# Mutating a minibinder against a ChrB C-terminal domain-containing protein

The target is a ChrB C-terminal domain-containing protein from unclassified Candidatus Rokubacteria, possibly a single domain of it.

Target sequence: MRPASPAPAPPAPLGALRGRRWVTRPRPHVDRIASAWLIKRFVDPDAEFLFAPAEALPPDAIPFDVLGAELSHAGADCTFETLLRRAGLGDRRLAALAEIVHAADLRDDKYQREEARGLDVALRGLLAVTKDDHEVLATGMRLFDGLYATLGGAR

Starting minibinder: QAREYFRRAEEIYDLMSGQGSQREAREEFTAEDIEELIAYFRAEGSPASLRIAEFLERILEVVRAR

Here is the predicted structure of the unmutated complex.
């Protein structure tokens, strides 16, 4: 029996990427929207996002939040947290945002972030009224721009 | 068969990532179901399958802790 084709290897350290294709599963919710935002704003400013089922991933695209991929849930971390660590980003606002995303996505009791429930509900609503996943990402990224700005307020 | 094991693991992954509208579905999988999946992916042995097995081992801990 032949082994399955290996998943694409992610590039070694996530800094300095430009214009790569990134793929995740359809119908993104909080973790994938936040992850795409982090990629676009901090990792690969020219990122192109694609949606495909796990069995049909383009071989030249970097998968994120896909079962079995390196850039996915790891231990107790959601995909956003994995990406933050792999990119070496030490921004305290990003760390706070990671707590919010973790709480909204994993729904464990690890972080007490009041923003999480509202974020979860709002993004479920966005998905319910928006059929185009690219539009979901575009709108969701503006929301994360706003959250990031708020976390960086007067200090 | 391989596709079915992957599909079941993916279903668990989606439910545990806050994507499901069916929180009760987390209770559909017994520890035995998860152990069977772990054994399959460990035996398959590719780097991706070993990551899947590690994910499922974390889920097994969560299921048993309840």
């Amino acid at each position: 029996m032949r082994p399955a084709s290996p998943a694409p290897a992610p590039p070694a350290p996530l800094g300095a990427l430009r214009g790569r294709r990134w793929v995740t599963r359809p119908r993104p919710h909080v973790d994938r929207i936040a992850s795409a935002w982090l990629i676009k704003r901090f990792v690969d400013p020219d990122a192109e996002f694609l949606f495909a089922p796990a069995e049909a991933l383009p071989p030249d695209a970097i998968p994120f939040d896909v079962l079995g991929a390196e850039l996915s849930h790891a231990g107790a971390d959601c995909t956003f947290e994995t990406l933050l660590r792999r990119a070496g980003l030490g921004d305290r606002r990003l760390a706070a945002l990671a707590e919010i995303v973790h709480a909204a996505d994993l729904r464990d009791d690890k972080y007490q972030r009041e923003e999480a429930r509202g974020l979860d509900v709002a993004l479920r609503g966005l998905l319910a009224v928006t059929k185009d996943d690219h539009e979901v990402l575009a709108t969701g990224m503006r929301l994360f721009d706003g959250l990031y700005a708020t976390l960086g307020g007067a200090r | 068969q391989a596709r079915e094991y992957f599909r079941r693991a993916e279903e668990i992954y989606d439910l545990m990532s806050g994507q499901g509208s069916q929180r009760e579905a987390r209770e559909e999988f017994t520890a035995e179901d998860i152990e069977e999946l772990i054994a399959y992916f460990r035996a398959e042995g590719s780097p991706a399958s070993l990551r899947i097995a590690e994910f499922l081992e974390r889920i097994l801990e969560v299921v048993r802790a309840r």

All structures and changes in binding described here are computed predictions, not experimental observations.

## Trial 1: T30S + F55Y

Predicted binding after T30S + F55Y is better than that of the starting design. In binder helix 4, F55 rests against target L67, whereas Y55 lies against target H73, an aromatic, polar partner that may suit tyrosine. Loop position 30 makes no lasting target contact either way. Y55 is the likelier cause, though it is not tested alone. This variant becomes the running best.

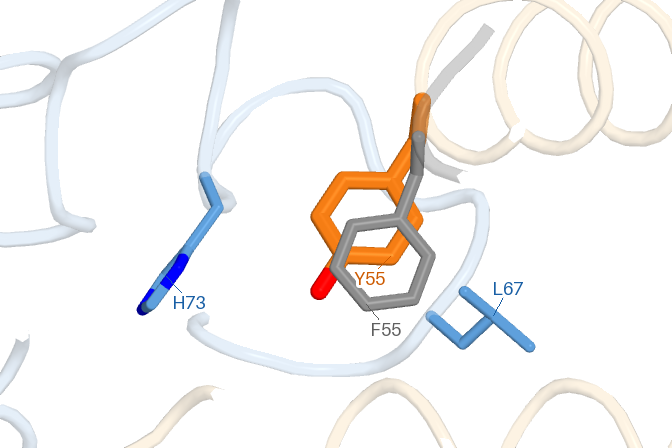
Binder mutation F55Y beside target L67 and H73, with the old side chain in gray, the new one in orange and target residues in blue. The close-ups each come from a single predicted structure, whose polar contacts are dashed; the description keeps to bonds found in a majority of the models.

## Trial 2: F6I + R51Y

For the F6I + R51Y variant, predicted binding strength shrinks sharply. F6, in helix 1, covers target A54 and L67, but the smaller isoleucine only grazes L67. R51, in helix 4, lies along target P8, G68, A69 and E70 and hydrogen-bonds to the G68 backbone. Tyrosine keeps only the packing with G68 and E70. Either loss could matter, and both mutations are dropped.

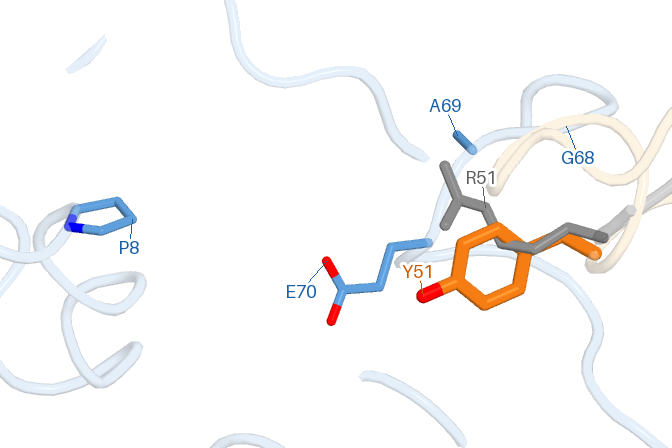
Binder mutation R51Y near target P8, G68, A69 and E70.

## Trial 3: Y13F + R51Y

Y13F + R51Y gets a prediction of far worse binding. The model cannot place this binder reliably, so its new contacts are unknown. In the running best, Y13 of helix 1 nestles among target D65, L67 and H73, hydrogen-bonding to D65 and the H73 backbone. Phenylalanine lacks the hydroxyl for such bonds, but R51Y also removes the arginine that bonds to target G68 and may share the blame. Neither is kept.

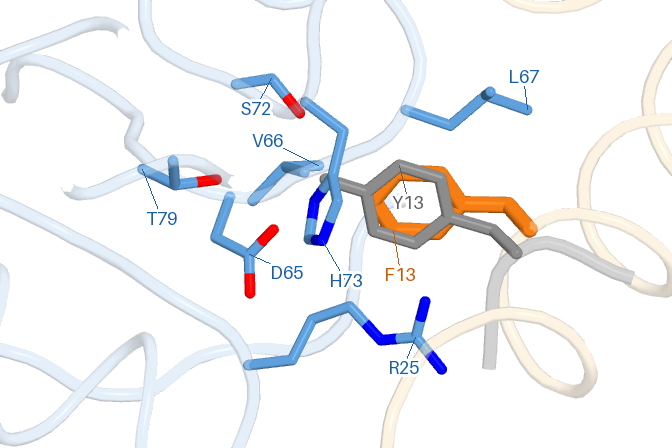
Binder mutation Y13F among target R25, D65, L67 and H73.

## Trial 4: E11R + R58Y

Binding after E11R + R58Y is computed to be better than that of the running best. R58, in helix 4, touches target G75 alone. Y58 spreads across target G75, A76 and D108 and hydrogen-bonds to D108, plausibly because a flat ring fits over small residues while its hydroxyl reaches the carboxylate.

Position 11 has no stable target contact before or after. Elsewhere, binder E10 meets target L67, and backbone hydrogen bonds to the target are lost at binder G18 and gained at G20 and Q22. Both mutations are carried forward.

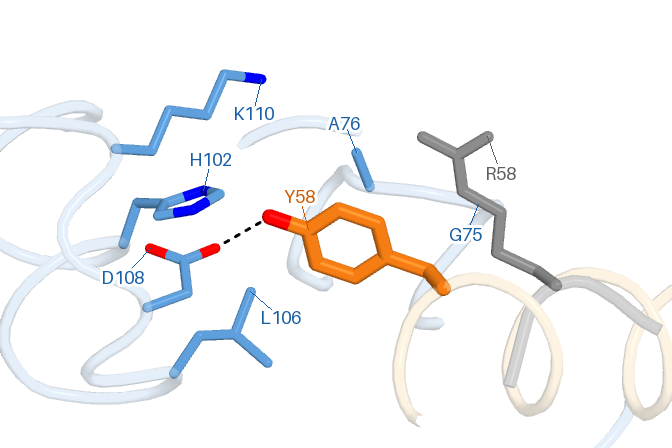
Binder mutation R58Y near target G75, A76 and D108.

## Trial 5: F6Y + Q22R

For the F6Y + Q22R variant, predicted binding strength persists at about the same level. Y6 preserves the ring's contact with target L67, adds a hydrogen bond to its backbone and reaches target A54. In helix 2, R22 reproduces the bonds of Q22 to the backbone of target L106 and R107. Losses at binder E10 and G20 may offset the gains. The running best stays.

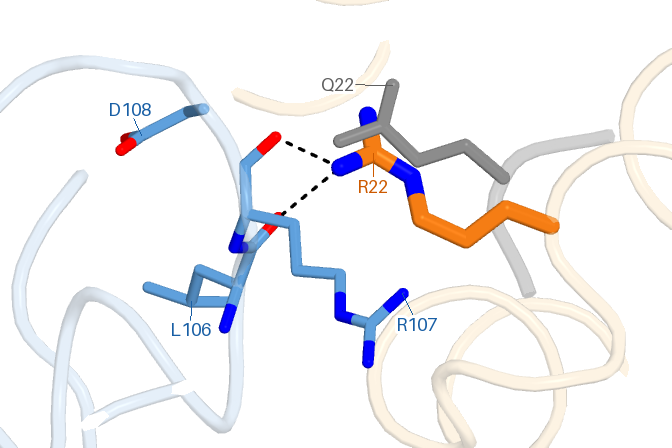
Binder mutation Q22R beside target L106, R107 and D108.

## Trial 6: A9S + Y13Q

The prediction for A9S + Y13Q is far worse binding, with no trustworthy placement of the binder. Before the change, A9 in helix 1 brushes target L67, while Y13 contacts target R25, D65, L67 and H73. Glutamine can form hydrogen bonds but offers no broad ring. Together with trial 3, this suggests the site needs both ring and hydroxyl, although neither trial isolates position 13. The pair is discarded.

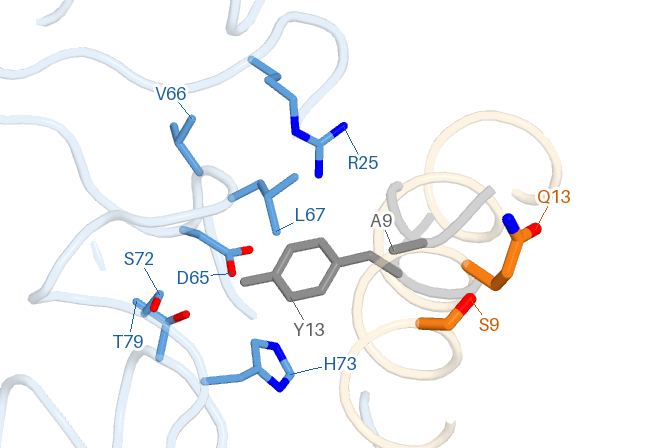
Binder mutations Y13Q and A9S near target R25, D65, L67 and H73.

## Trial 7: Q1N + A48E

Modelled binding after Q1N + A48E is better than that of the running best. A48, in helix 4, sits against target G68. Glutamate keeps that contact and forms a salt bridge with target R2, while binder Y13 additionally reaches target V66. The binder's first residue has no persistent target contact in either form, so the new charge pair is the more plausible explanation. Both mutations join the running best.

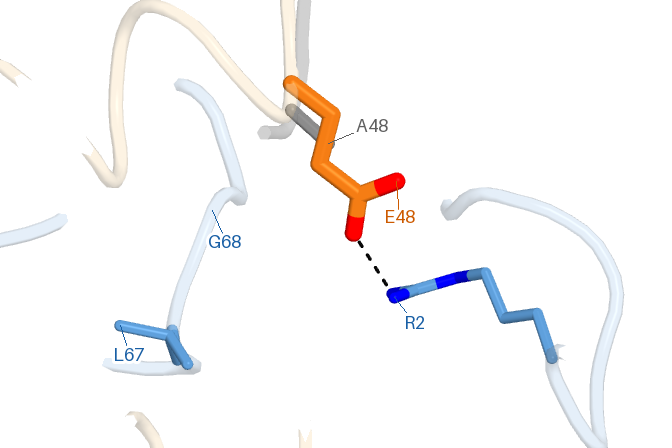
Binder mutation A48E near target R2, L67 and G68.

## Trial 8: E48R + Y55L

For the E48R + Y55L variant, expected binding strength falls steeply. R48 hydrogen-bonds to the backbone of target L67 but gives up the salt bridge with target R2, whose charge it now shares. L55 still meets target H73, though without an aromatic ring, and binder Y13 loses packing with target D65 and V66. The result fits a preference for an acid at 48, but Y55L may contribute. Neither is retained.

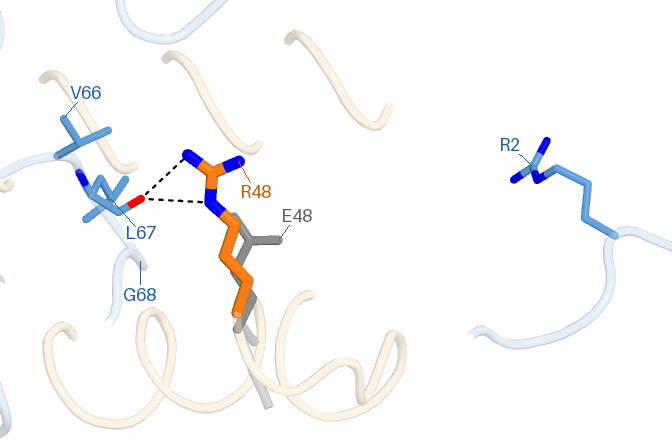
Binder mutation E48R near target R2, V66, L67 and G68.

## Trial 9: I52M + E54K

I52M + E54K draws a prediction of much weaker binding. Both sit in helix 4. M52 contacts target L67 and G68 just as isoleucine does, and K54 loses only the faint contact of E54 with target G75. Binder E10 and V62 also part from target L67 and D108, respectively. These modest changes do not clearly explain so large a drop. The running best is unchanged.

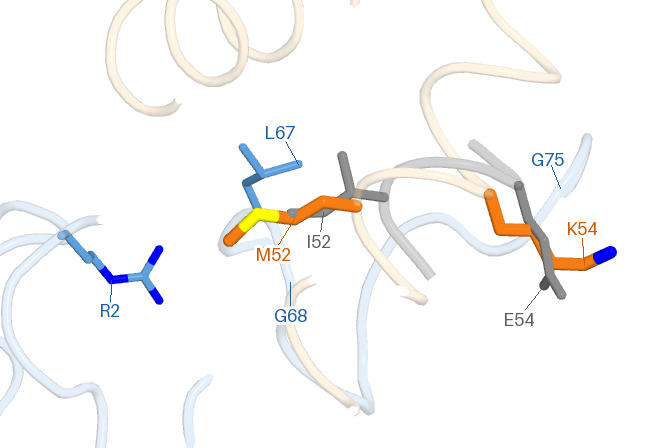
Binder mutations I52M and E54K near target L67, G68 and G75.

## Trial 10: F6Q + S17L

Predicted binding after F6Q + S17L is far worse than that of the running best. F6 lies against target R2 and L67, whereas glutamine scarcely reaches L67. In the loop after helix 1, S17 skims target H29 and D105, and leucine settles against target H73 instead. Binder Q22 and V62 lose packing too. As in trial 2, removing the ring at 6 accompanies a large decline, though the partner mutation could be responsible. Both are dropped.

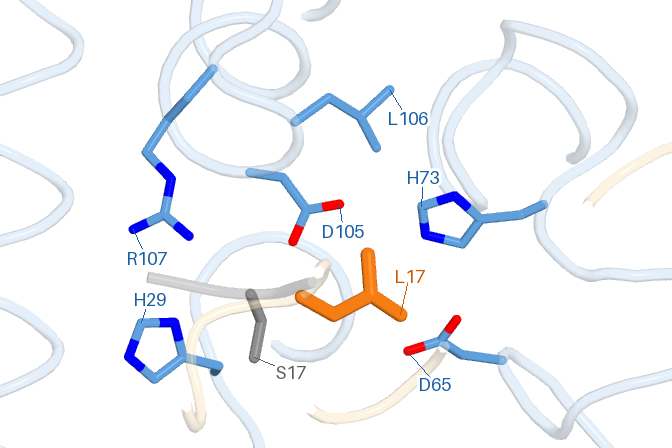
Binder mutation S17L near target H29, H73 and D105.

## Trial 11: S21T + I52R

For the S21T + I52R variant, computed binding strength holds roughly steady. R52 stays against target L67, perhaps through the nonpolar stretch of its side chain, but leaves target G68. T21, in helix 2, gains a light contact with target R107 that serine lacks. Other contacts come and go. Position 52 apparently need not be strictly hydrophobic, which cautions against blaming I52M alone for trial 9. The running best stays.

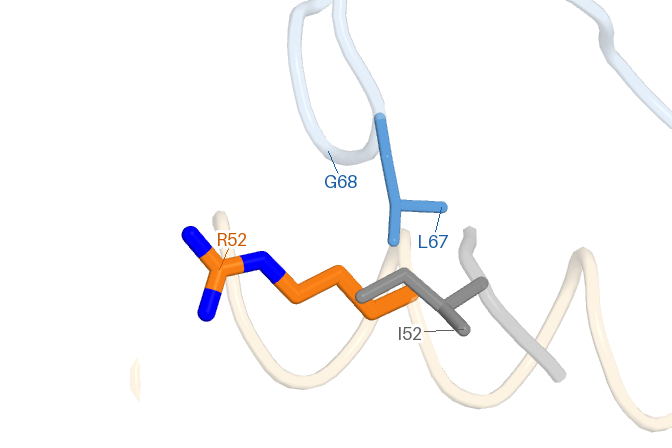
Binder mutation I52R beside target L67 and G68.

## Trial 12: S17P + Y55T

The predicted verdict on S17P + Y55T is worse binding. P17 remains at the fringe, trading a light contact with target H29 for one with L106 while still brushing D105. T55 contacts target L67 in place of H73. Losing the ring against H73 is a plausible cost, and proline may also constrain the binder loop. The pair is not kept.

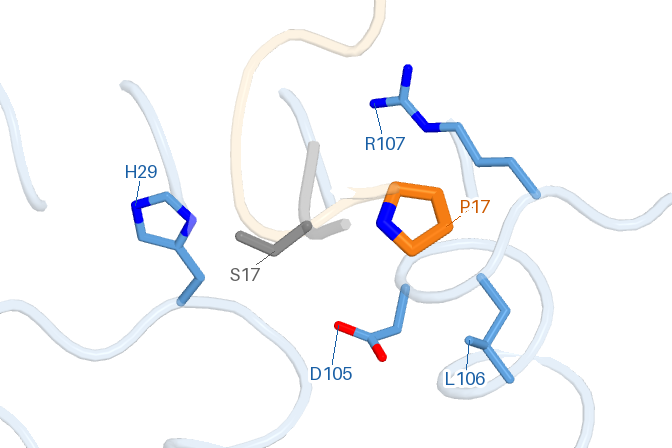
Binder mutation S17P near target H29, D105 and L106.

## Trial 13: M16K + G18D

Binding after M16K + G18D is predicted to be far worse than that of the running best. M16 and K16 both graze target D105, and lysine also brushes L106 but forms no salt bridge. Loop residue G18 lies lightly against target D105, D120 and R124, whereas D18 sits against target H29. Aspartate may be unwelcome near those acids, or the loop may need glycine's flexibility, but the two mutations cannot be separated. Both are discarded.

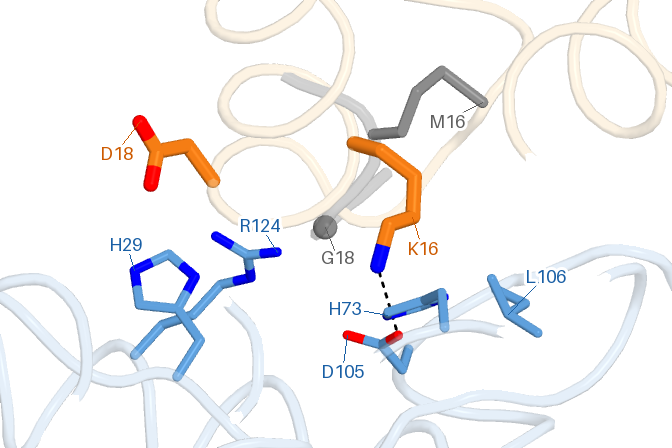
Binder mutations G18D and M16K near target H29, D105 and R124, with the old binder laid onto the new pose.

## Trial 14: L15V + Q22Y

For the L15V + Q22Y variant, modelled binding strength shrinks. Y22 keeps the contact with target R107 but loses the hydrogen bond to the target L106 backbone, which both glutamine and arginine make. V15 picks up a marginal contact with R107 that leucine lacks. The missing bond may matter, although trial 11 loses it without a net cost. A new salt bridge between binder R66 and target D109 does not rescue the variant, and it is dropped.

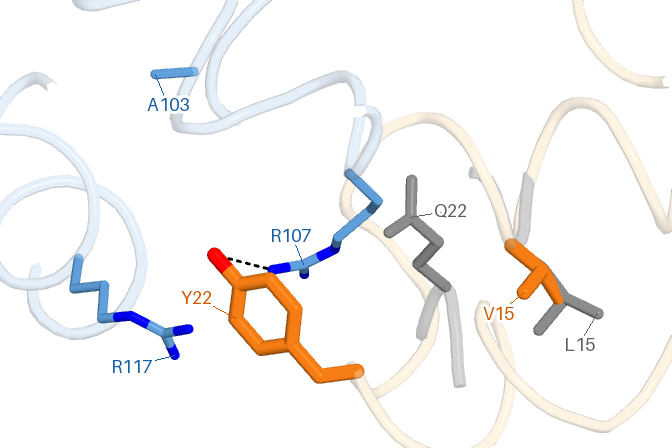
Binder mutations Q22Y and L15V near target A103, R107 and R117, with the old binder laid onto the new pose.

## Trial 15: R3Y + Y58V

R3Y + Y58V receives a prediction of worse binding. Valine at 58 retains only target G75, giving up A76 and both the packing and the hydrogen bond with D108. In helix 1, Y3 loses just the glancing contact of R3 with target M1. This supports the inference from trial 4 that tyrosine's reach and hydroxyl are useful at 58. Neither mutation is carried forward.

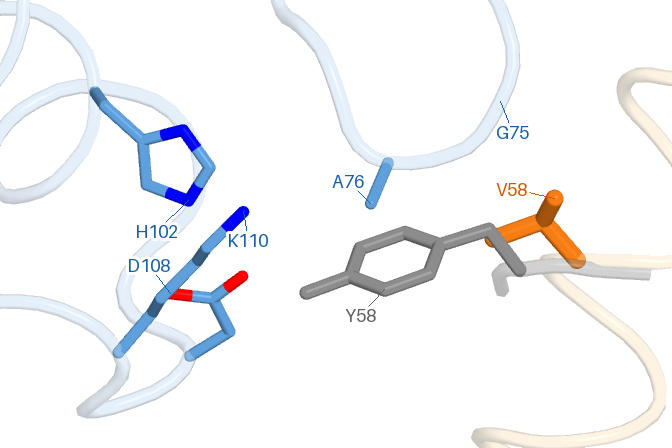
Binder mutation Y58V near target G75, A76 and D108.

## Trial 16: Y55F + V62A

Computed binding after Y55F + V62A is far worse than that of the running best. F55 still rests against target H73, and Y55 shows no hydrogen bond to the target, so the contacts do not reveal what the hydroxyl contributes. The visible loss lies further along helix 4, where V62 touches target D108 and alanine falls short. That may be costly, though trial 1 also favors tyrosine over phenylalanine at 55. The running best stands.

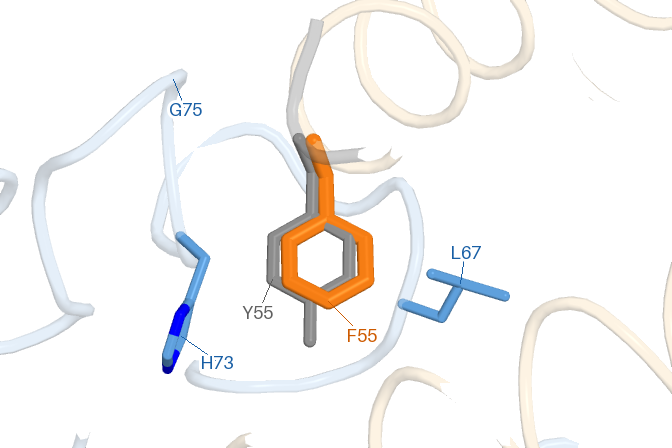
Binder mutation Y55F near target L67, H73 and G75.

## Trial 17: G18D + Y55S

For the G18D + Y55S variant, predicted binding strength declines. Unlike in trial 13, D18 stays loosely beside target D105 and R124, though it loses glycine's contact with D120 and forms no salt bridge. S55 hardly reaches target H73, which tyrosine covers. Binder E10, Y13 and Q22 each lose some packing as well. Either mutation could be responsible, and neither is kept.

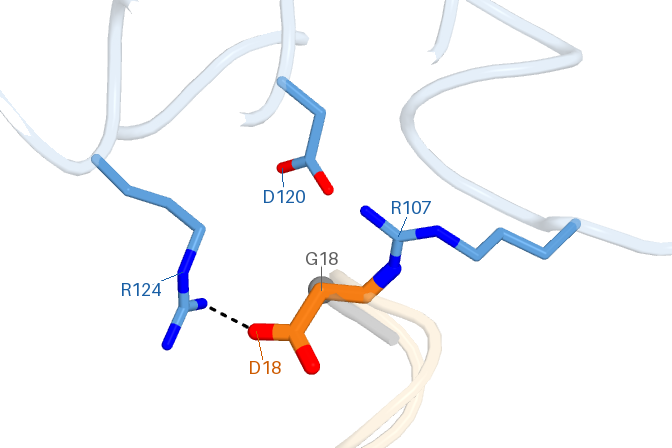
Binder mutation G18D near target R107, D120 and R124.

## The resulting design

The best design overall comes from trial 7 and carries Q1N + E11R + T30S + A48E + F55Y + R58Y. It is predicted to bind far better than the starting design, with a confidently modelled interface.

Final minibinder: NAREYFRRAERIYDLMSGQGSQREAREEFSAEDIEELIAYFRAEGSPESLRIAEYLEYILEVVRAR

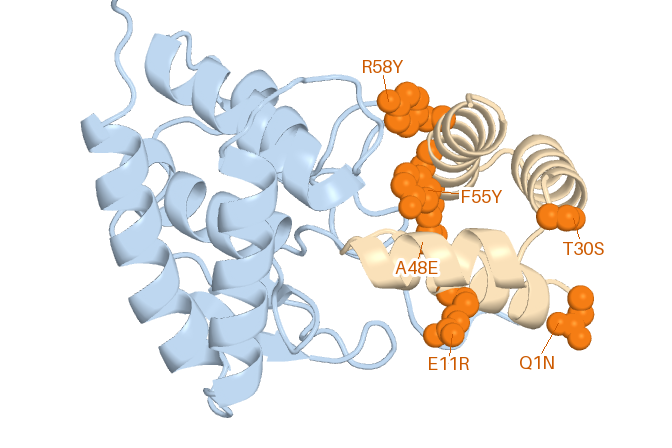
The whole final complex, with the target in pale blue, the binder in pale orange and side chains that differ from the start as orange spheres.

## What this target wants from a binder

The predictions favor binder helices 1 and 4 gathered around the target loop from D65 to A76. Since mutations come in pairs, each positional preference is an inference.

In helix 1, they favor tyrosine at 13, with its ring among target R25, V66, L67 and H73 and its hydroxyl available to D65. Position 6 suits an aromatic side chain, phenylalanine or tyrosine, against target L67. Binder D14 forms a salt bridge with target R25 but is never varied.

In helix 4, they favor glutamate at 48 opposite target R2, arginine at 51 along target G68 to E70, tyrosine at 55 against target H73, and tyrosine at 58 bonding to target D108. Valine at 62 also reaches D108. Position 52 contacts target L67 and accommodates isoleucine or arginine. In helix 2, position 22 suits glutamine or arginine, which can hydrogen-bond to the target L106 backbone.

The predictions argue against replacing Y13, removing the rings at 6, 55 or 58, putting a positive charge at 48, using tyrosine at 51, or shortening V62. They also favor leaving binder M16, S17 and G18 alone, since every variant altered there is predicted to bind more weakly.